# Reading a nanobody interface on YhbY

A methionine sits in a loop just ahead of a helix in YhbY, a bacterial RNA-binding protein involved in ribosome assembly. Its flexible, greasy side chain lies within the site for our binder, a 124-residue nanobody. All the structures and outcomes here are computed predictions, not measurements.

Target sequence: MLSGKRRAELRSEAHHLSSSVHVGHSGLTSALIKSLDDSIRTHELVKVQLGKQMEMTARDAAAALAKATRSNVVQVIGKTVTLYRENPELKKKRERKATQD

Starting nanobody: QVQLVETGGGLVQPGGSLRLSCTASGFDIEFSRMNWVRQAPGKGLEWLSGINGFTGRTSYADSVKGRFTISRDNAKNTLYLQMNSLQPDDTAVYFCAFGTLYGAGRDLGELQYWGQGTQVTVSS

The two are predicted to dock like this:
């Protein structure tokens, strides 16, 4: 669960992202979830574009995506969902670099 | 590999009740829209009820509203249909069938996975 402060920081970072994963007509398939999970593992903070015609609200779709990928919902704006999951290996690399600087 | 296995069919007297189960393997029903569909002798397929695995939102055909209750247990990966006040014209093979989480589920052509069916016979 993200703190309010951490969530605000992530929203600021997400402002400059473009959508990198699109949920198509087929919805939340195993292939989509796998692709999204890989993107989150690599980039930690990912913006997802939901499809135009859905039988779920964007909020419910965001919750489903977050649960399926064990990530956190940072924000939902219209049909755009921002997800976050920290990668421990990338965190270690950042901490080593910060110590050197 | 996806498999759907229905159980719980059988012979019941008019006014009786049955509970059907559909256990899924090979995928997580929480991220699917699940449906019950039946086929009476000599007739086409009839959509009965659907449930969104994530939200739990349900829908029913008018023909069964008030008598049938759809539910699921995500931990057991199982879909249920409680059927009450059964009458002879409910006699049919009952199928569970699954589609995408986003879809409405009423379009039978969009249902990707089907079970083998279980026979329900209502007769005195």
């Amino acid at each position: 669960m993200l703190s309010g402060k951490r969530r605000a920081e992530l929203r600021s970072e997400a402002h400059h992202l473009s959508s990198s994963v699109h949920v198509g007509h087929s919805g939340l398939t195993s292939a989509l979830i796998k692709s999204l999970d890989d993107s989150i593992r690599t980039h930690e903070l990912v913006k997802v574009q939901l499809g135009k015609q859905m039988e779920m609200t964007a909020r419910d779709a965001a919750a489903a995506l977050a649960k399926a990928t064990r990530s956190n919902v940072v924000q939902v704006i219209g049909k755009t969902v921002t997800l976050y999951r920290e990668n421990p290996e990338l965190k270690k690399k950042r901490e080593r670099k910060a110590t050197q600087d | 590999q996806v498999q759907l296995v229905e159980t719980g069919g059988g012979l019941v007297q008019p006014g009786g009740s049955l509970r059907l189960s559909c256990t899924a393997s090979g995928f997580d029903i929480e991220f699917s829209r699940m449906n019950w569909v039946r086929q009476a002798p000599g007739k086409g397929l009839e959509w009965l009820s659907g449930i969104n695995g994530f939200t739990g939102r349900t829908s029913y055909a008018d023909s069964v509203k008030g008598r049938f209750t759809i539910s699921r247990d995500n931990a057991k990966n199982t879909l249920y249909l409680q059927m009450n006040s059964l009458q002879p014209d409910d006699t049919a093979v009952y199928f569970c069938a699954f589609g995408t989480l986003y879809g409405a589920g009423r379009d039978l052509g969009e249902l990707q996975y089907w079970g083998q069916g279980t026979q329900v016979t209502v007769s005195s």

Numbering runs sequentially along each chain, not by an antibody scheme. The binder's CDR1 and CDR2 loops meet the target helix carrying D60 and K67, while CDR3 reaches the target loops around S26 and that methionine, M56. Each variant is compared with its parent, the best design so far, and an edit carries forward only if it improves the prediction.

## The helix face and the adjoining loops

True or false: the T55R variant and the parent are predicted to bind about equally? False; the variant does worse. The binder's T55 rests against target D60. Arginine could in principle pair with that acid, but the variant has no reliable modelled position on the target.

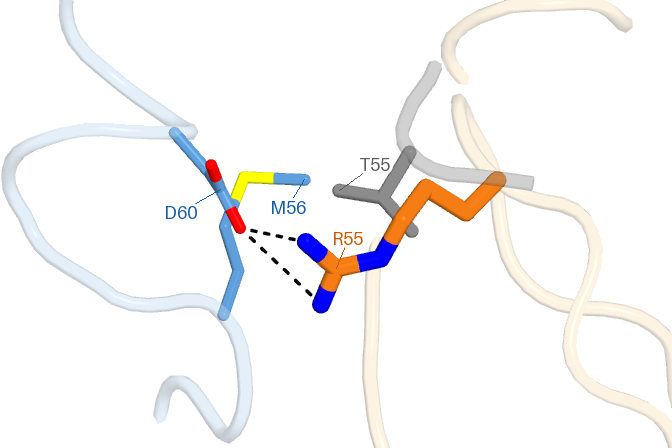
T55R beside target M56 and D60, with the old side chain in gray, the new one in orange and target residues in blue. Each close-up shows one of several predicted models, with close polar atoms joined by dashes; the description keeps to bonds found in a majority of the models.

Does predicted binding improve with E30V? No, it worsens. The binder's E30 lies against target K67 and forms a salt bridge with it. Valine has no charge to offer, which may be why the variant's placement becomes uncertain.

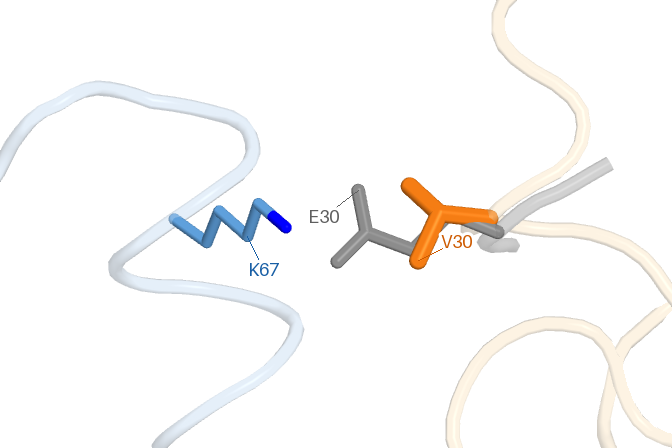
E30V beside target K67.

Is modelled binding diminished in the F31V variant? Yes, it is. The binder's F31 covers target A64, K67 and A68. The variant settles into no clear pose, and valine is probably too short to span that stretch of helix.

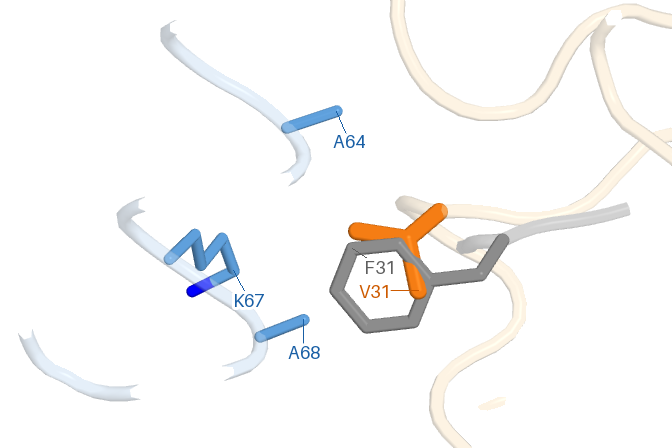
F31V with target A64, K67 and A68.

Should we expect T100R to leave binding intact, or change it? Expect a change for the worse. The binder's T100 touches target S26, while arginine cannot be placed with confidence. A long, charged side chain may be hard to fit beside this loop.

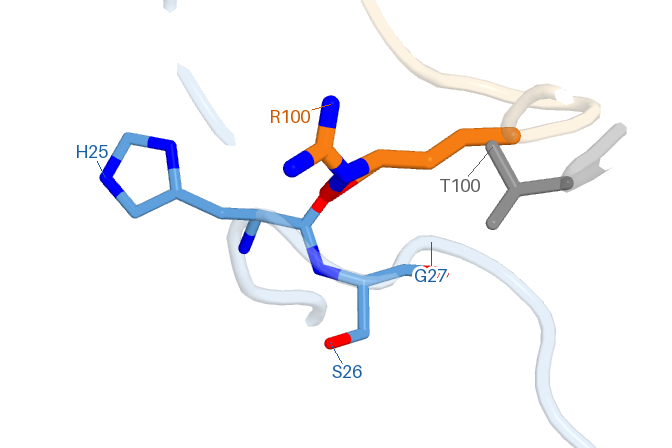
T100R with target H25, S26 and G27.

Can we make F54I without losing predicted binding? No, it drops. The binder's F54 lies across target M56, A63, A64 and K67. Isoleucine is also hydrophobic but yields no dependable pose, suggesting that greasiness alone is not enough.

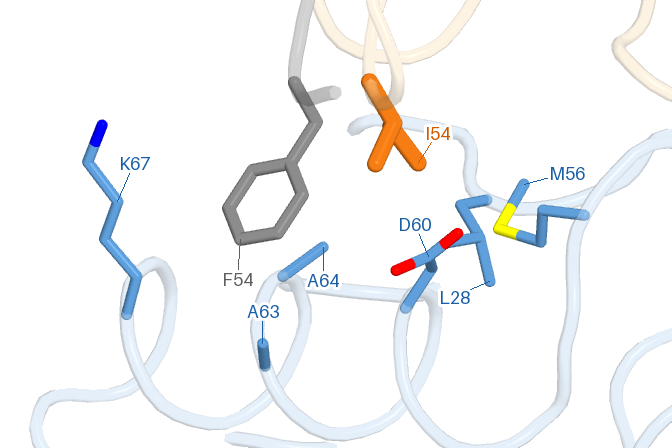
F54I with target M56, A63, A64 and K67.

Is it true that F54L matches the parent in predicted binding? No, it binds worse in the model. Leucine branches farther from the backbone than isoleucine, yet its placement is just as unresolved. The small target residues A63 and A64 may form a surface better suited to a flat ring.

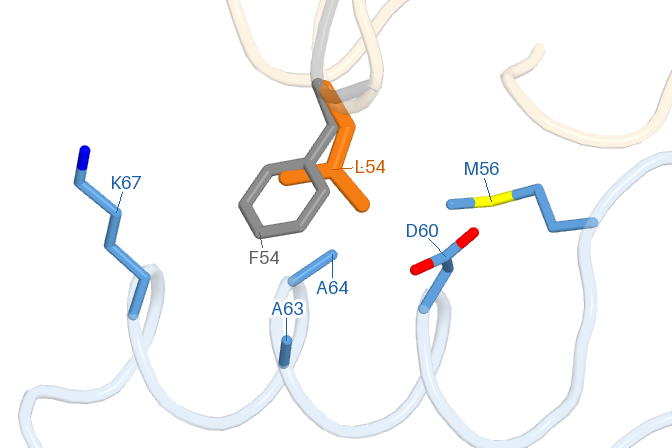
F54L laid onto the parent's pose, near target M56, A63, A64 and K67.

Is the nanobody predicted to bind better with N52Y? No, worse. The binder's N52 only grazes target M56, and the variant has no convincing pose. Tyrosine might crowd the spot, but so faint a contact explains little.

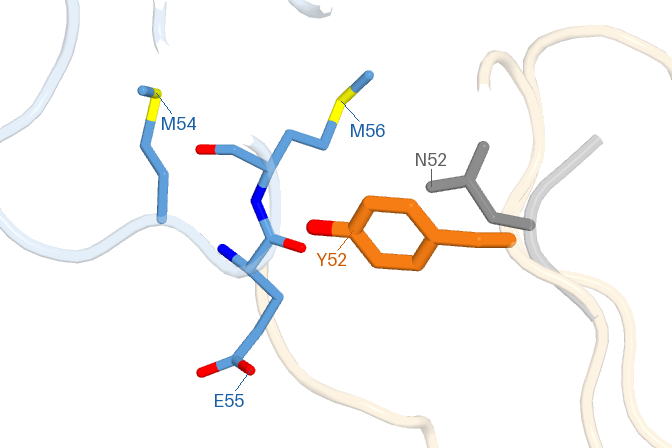
N52Y laid onto the parent's pose, near target M54, E55 and M56.

Does T55N diminish computed binding? Yes, it does. Asparagine is polar and modest in size, but the model cannot say where this variant sits. With arginine also disfavored, threonine's compact, branched shape may be what suits the contact with target D60.

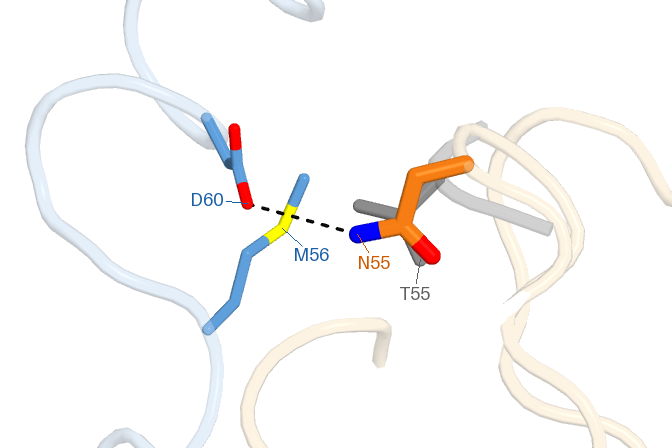
T55N beside target M56 and D60.

## CDR3, CDR2 and the target loops

Will Y102K preserve predicted binding, or shift it? It shifts it for the worse. The binder's Y102 contacts target V23, G27, L28, M54 and A61, and its backbone hydrogen bonds to that of target E55. Lysine leaves the pose in doubt, perhaps because its charge suits these largely nonpolar neighbors poorly.

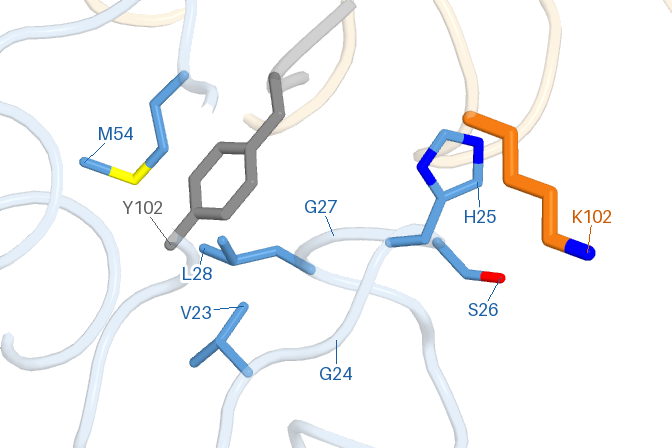
Y102K laid onto the parent's pose, near target V23, G27, L28 and M54.

Can we order T100P and expect to keep binding? Yes, binding is predicted to improve, and this variant becomes the parent. Proline keeps threonine's contact with target S26, while the binder's E110 now touches and hydrogen bonds to target H25. Proline restricts the backbone, so it may hold CDR3 in a helpful shape.

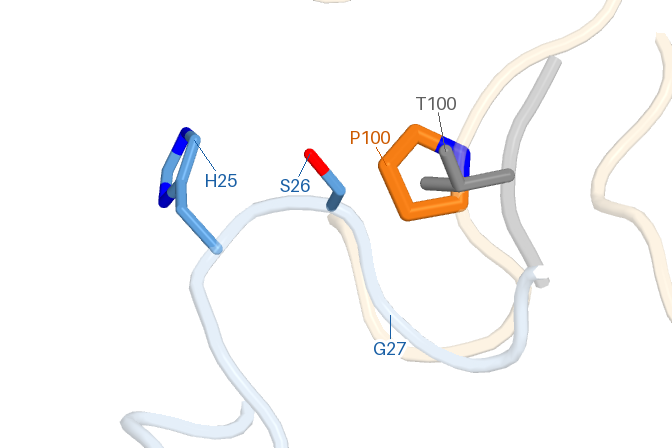
T100P with target H25, S26 and G27.

True or false: Y102R leaves modelled binding about level with the new parent? False; it is far worse. In this parent, Y102 touches target V23, L28, Q53, M56 and A61, and hydrogen bonds to the A61 backbone. Arginine gives no trustworthy pose, again suggesting that a long, positive side chain is unwelcome.

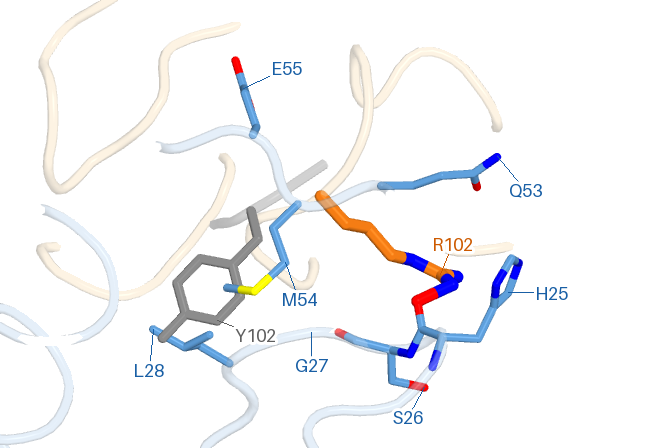
Y102R with target L28, Q53, M54 and E55.

Does N52M strengthen predicted binding? No, it weakens it greatly. Methionine could conceivably build on asparagine's light touch on target M56, but no credible arrangement emerges. Both replacements at binder position 52 are larger than asparagine, so space may be limited.

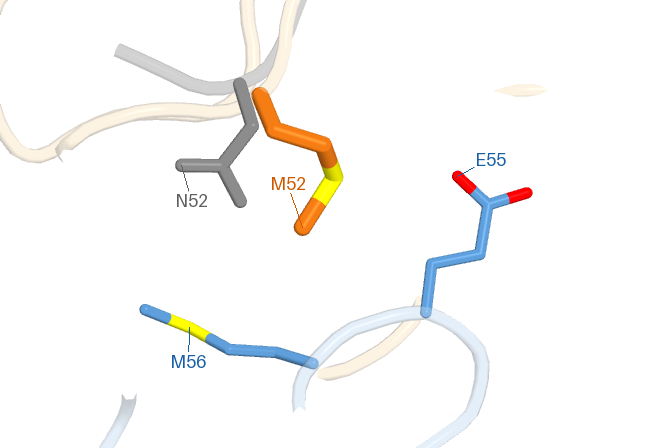
N52M laid onto the parent's pose, near target E55 and M56.

Is expected binding reduced in the F54M variant? Yes, sharply. The parent's ring still covers target M56, A63, A64 and K67, whereas the variant's placement is uncertain. A flexible chain probably cannot reproduce that broad, rigid face.

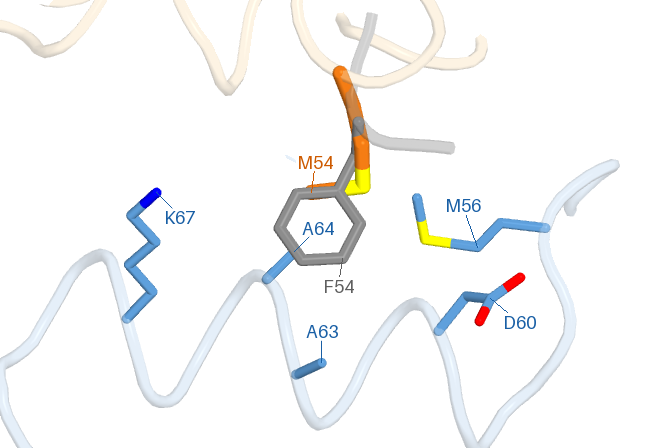
F54M with target M56, A63, A64 and K67.

Should we expect binding to hold with L101M, or to change? It changes, with a large predicted loss. The binder's L101 nestles against target M56, and the variant cannot be positioned reliably. Leucine's branched shape may matter, though that contact alone does not explain so large an effect.

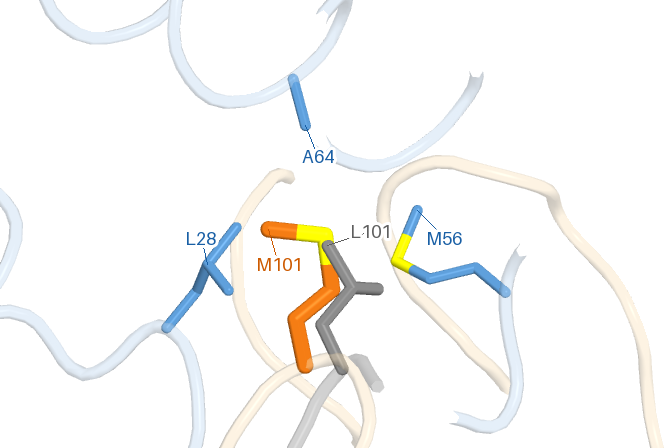
L101M with target L28, M56 and A64.

Can we make Y102G without sacrificing predicted binding? Yes, it improves greatly, and the edit joins T100P in the parent. The tyrosine's side-chain contacts disappear, as do those of binder E110 with target H25. In exchange, backbone-to-backbone hydrogen bonds join binder G102 to target E55 and binder L101 to target L28, and binder A104 comes to rest against E55. Glycine's small size and flexibility plausibly let CDR3 lie closer to both target loops. A side chain with many contacts is not necessarily the best choice for its position.

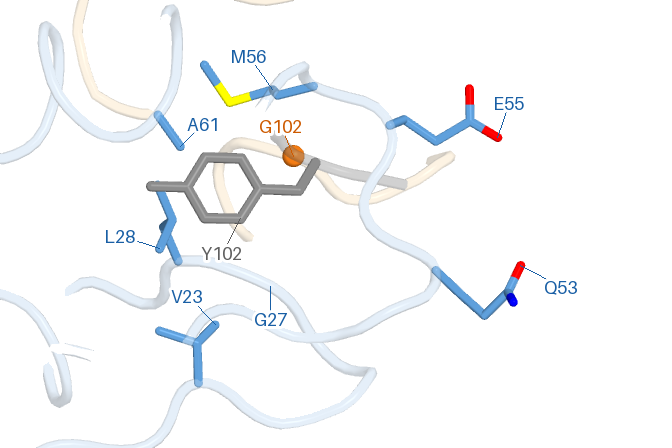
Y102G with target V23, L28, Q53, E55, M56 and A61.

## CDR2 against the helix

Is it true that F54R and the parent bind about equally in the model? No, the variant is far worse. The binder's F54 now sits on target A63, A64 and K67. Arginine finds no clear placement, probably because it lacks the aromatic ring, and its charge might also repel K67.

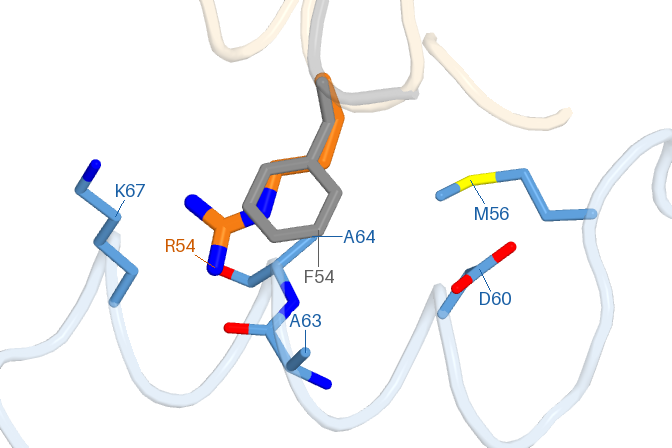
F54R laid onto the parent's pose, near target D60, A63, A64 and K67.

## CDR3 between target S26 and E55

Does the nanobody bind better in the model with A104P? Yes, and the edit carries forward. Where alanine leans on target E55, proline only brushes target H25, S26 and E55. Meanwhile the backbone of binder G105 gains a hydrogen bond to E55, and binder P100 loses contact with target G27. The benefit seems to come from loop shape more than direct packing.

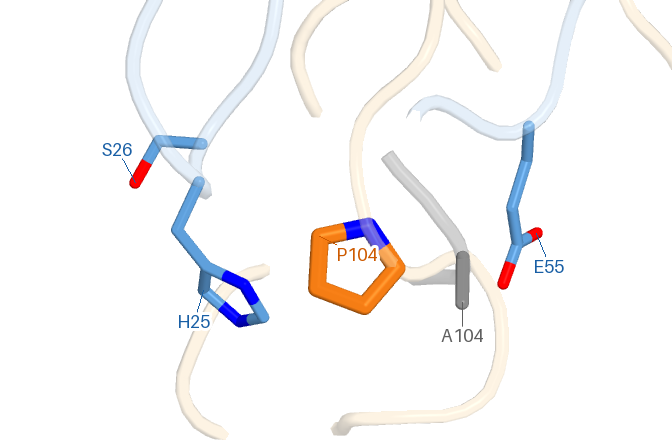
A104P with target H25, S26 and E55.

Is predicted binding diminished by P100Q? Yes, it is. The binder's P100 fits against target S26, L28 and T29, and glutamine keeps only T29. As with arginine earlier, a long, flexible side chain appears less suitable here than a compact one.

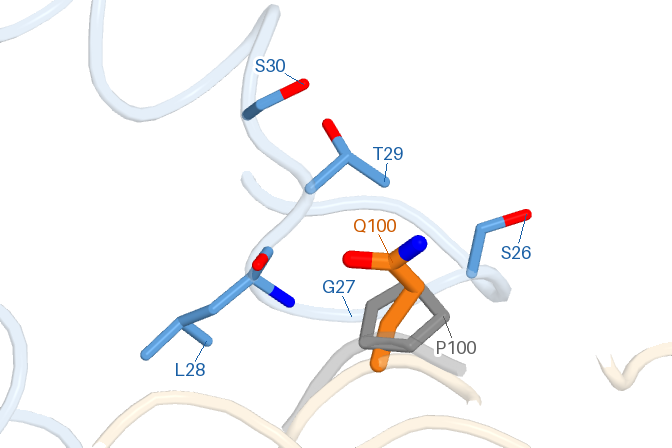
P100Q with target S26, L28 and T29.

Should we expect G102K to leave binding intact, or alter it? Expect it to get far worse. The binder's G102 pairs its backbone with that of target E55, while lysine leaves the complex unresolved. Restoring a long side chain probably obstructs the close approach that glycine allows.

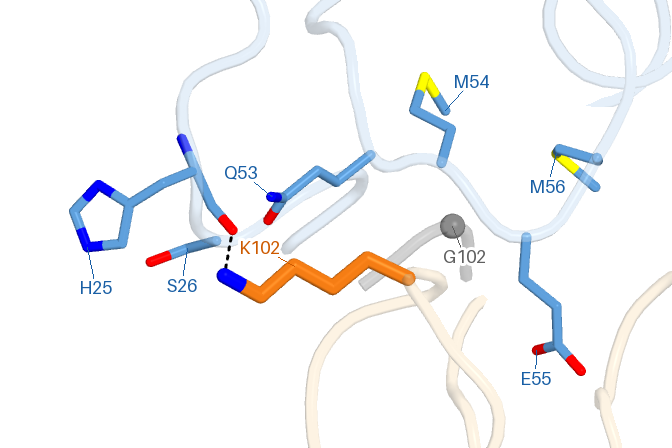
G102K with target Q53, M54, E55 and M56.

## The whole interface

The best design in the series carries T100P, Y102G and A104P. Its predicted binding is far better than that of the starting nanobody, and its interface is modelled with confidence.

Final nanobody: QVQLVETGGGLVQPGGSLRLSCTASGFDIEFSRMNWVRQAPGKGLEWLSGINGFTGRTSYADSVKGRFTISRDNAKNTLYLQMNSLQPDDTAVYFCAFGPLGGPGRDLGELQYWGQGTQVTVSS

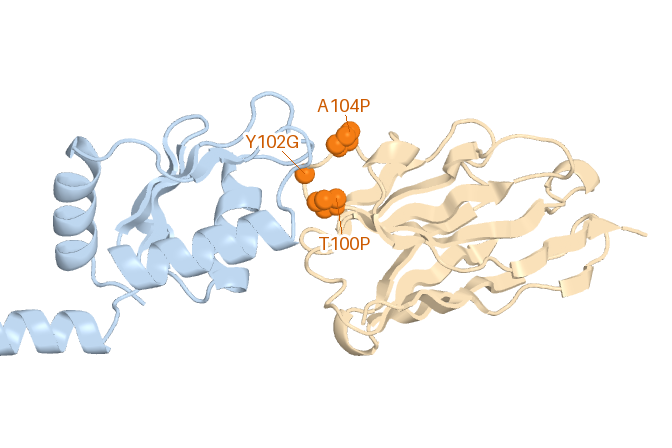
The final complex, with the target in pale blue, the binder in pale orange and side chains that differ from the start as orange spheres.

Along the target helix, the predictions favor an acid at binder position 30 to pair with K67, and phenylalanines at 31 and 54 to cover A63, A64, K67 and A68 between them. They also favor a compact threonine at 55 against target D60, and asparagine over larger residues at 52.

At the target loops, they favor a CDR3 that makes backbone hydrogen bonds. That means leucine at 101 against target L28 and M56, glycine at 102 bonding to target E55, and G105 bonding to E55 too. Prolines at 100 and 104 probably shape this stretch, with P100 also resting on target S26, L28 and T29, while binder E110 hydrogen bonds to S26.

The predictions argue against removing the charge at 30, trading either phenylalanine for a nonaromatic side chain, swapping leucine for methionine at 101, or placing long side chains at 52, 55, 100 or 102.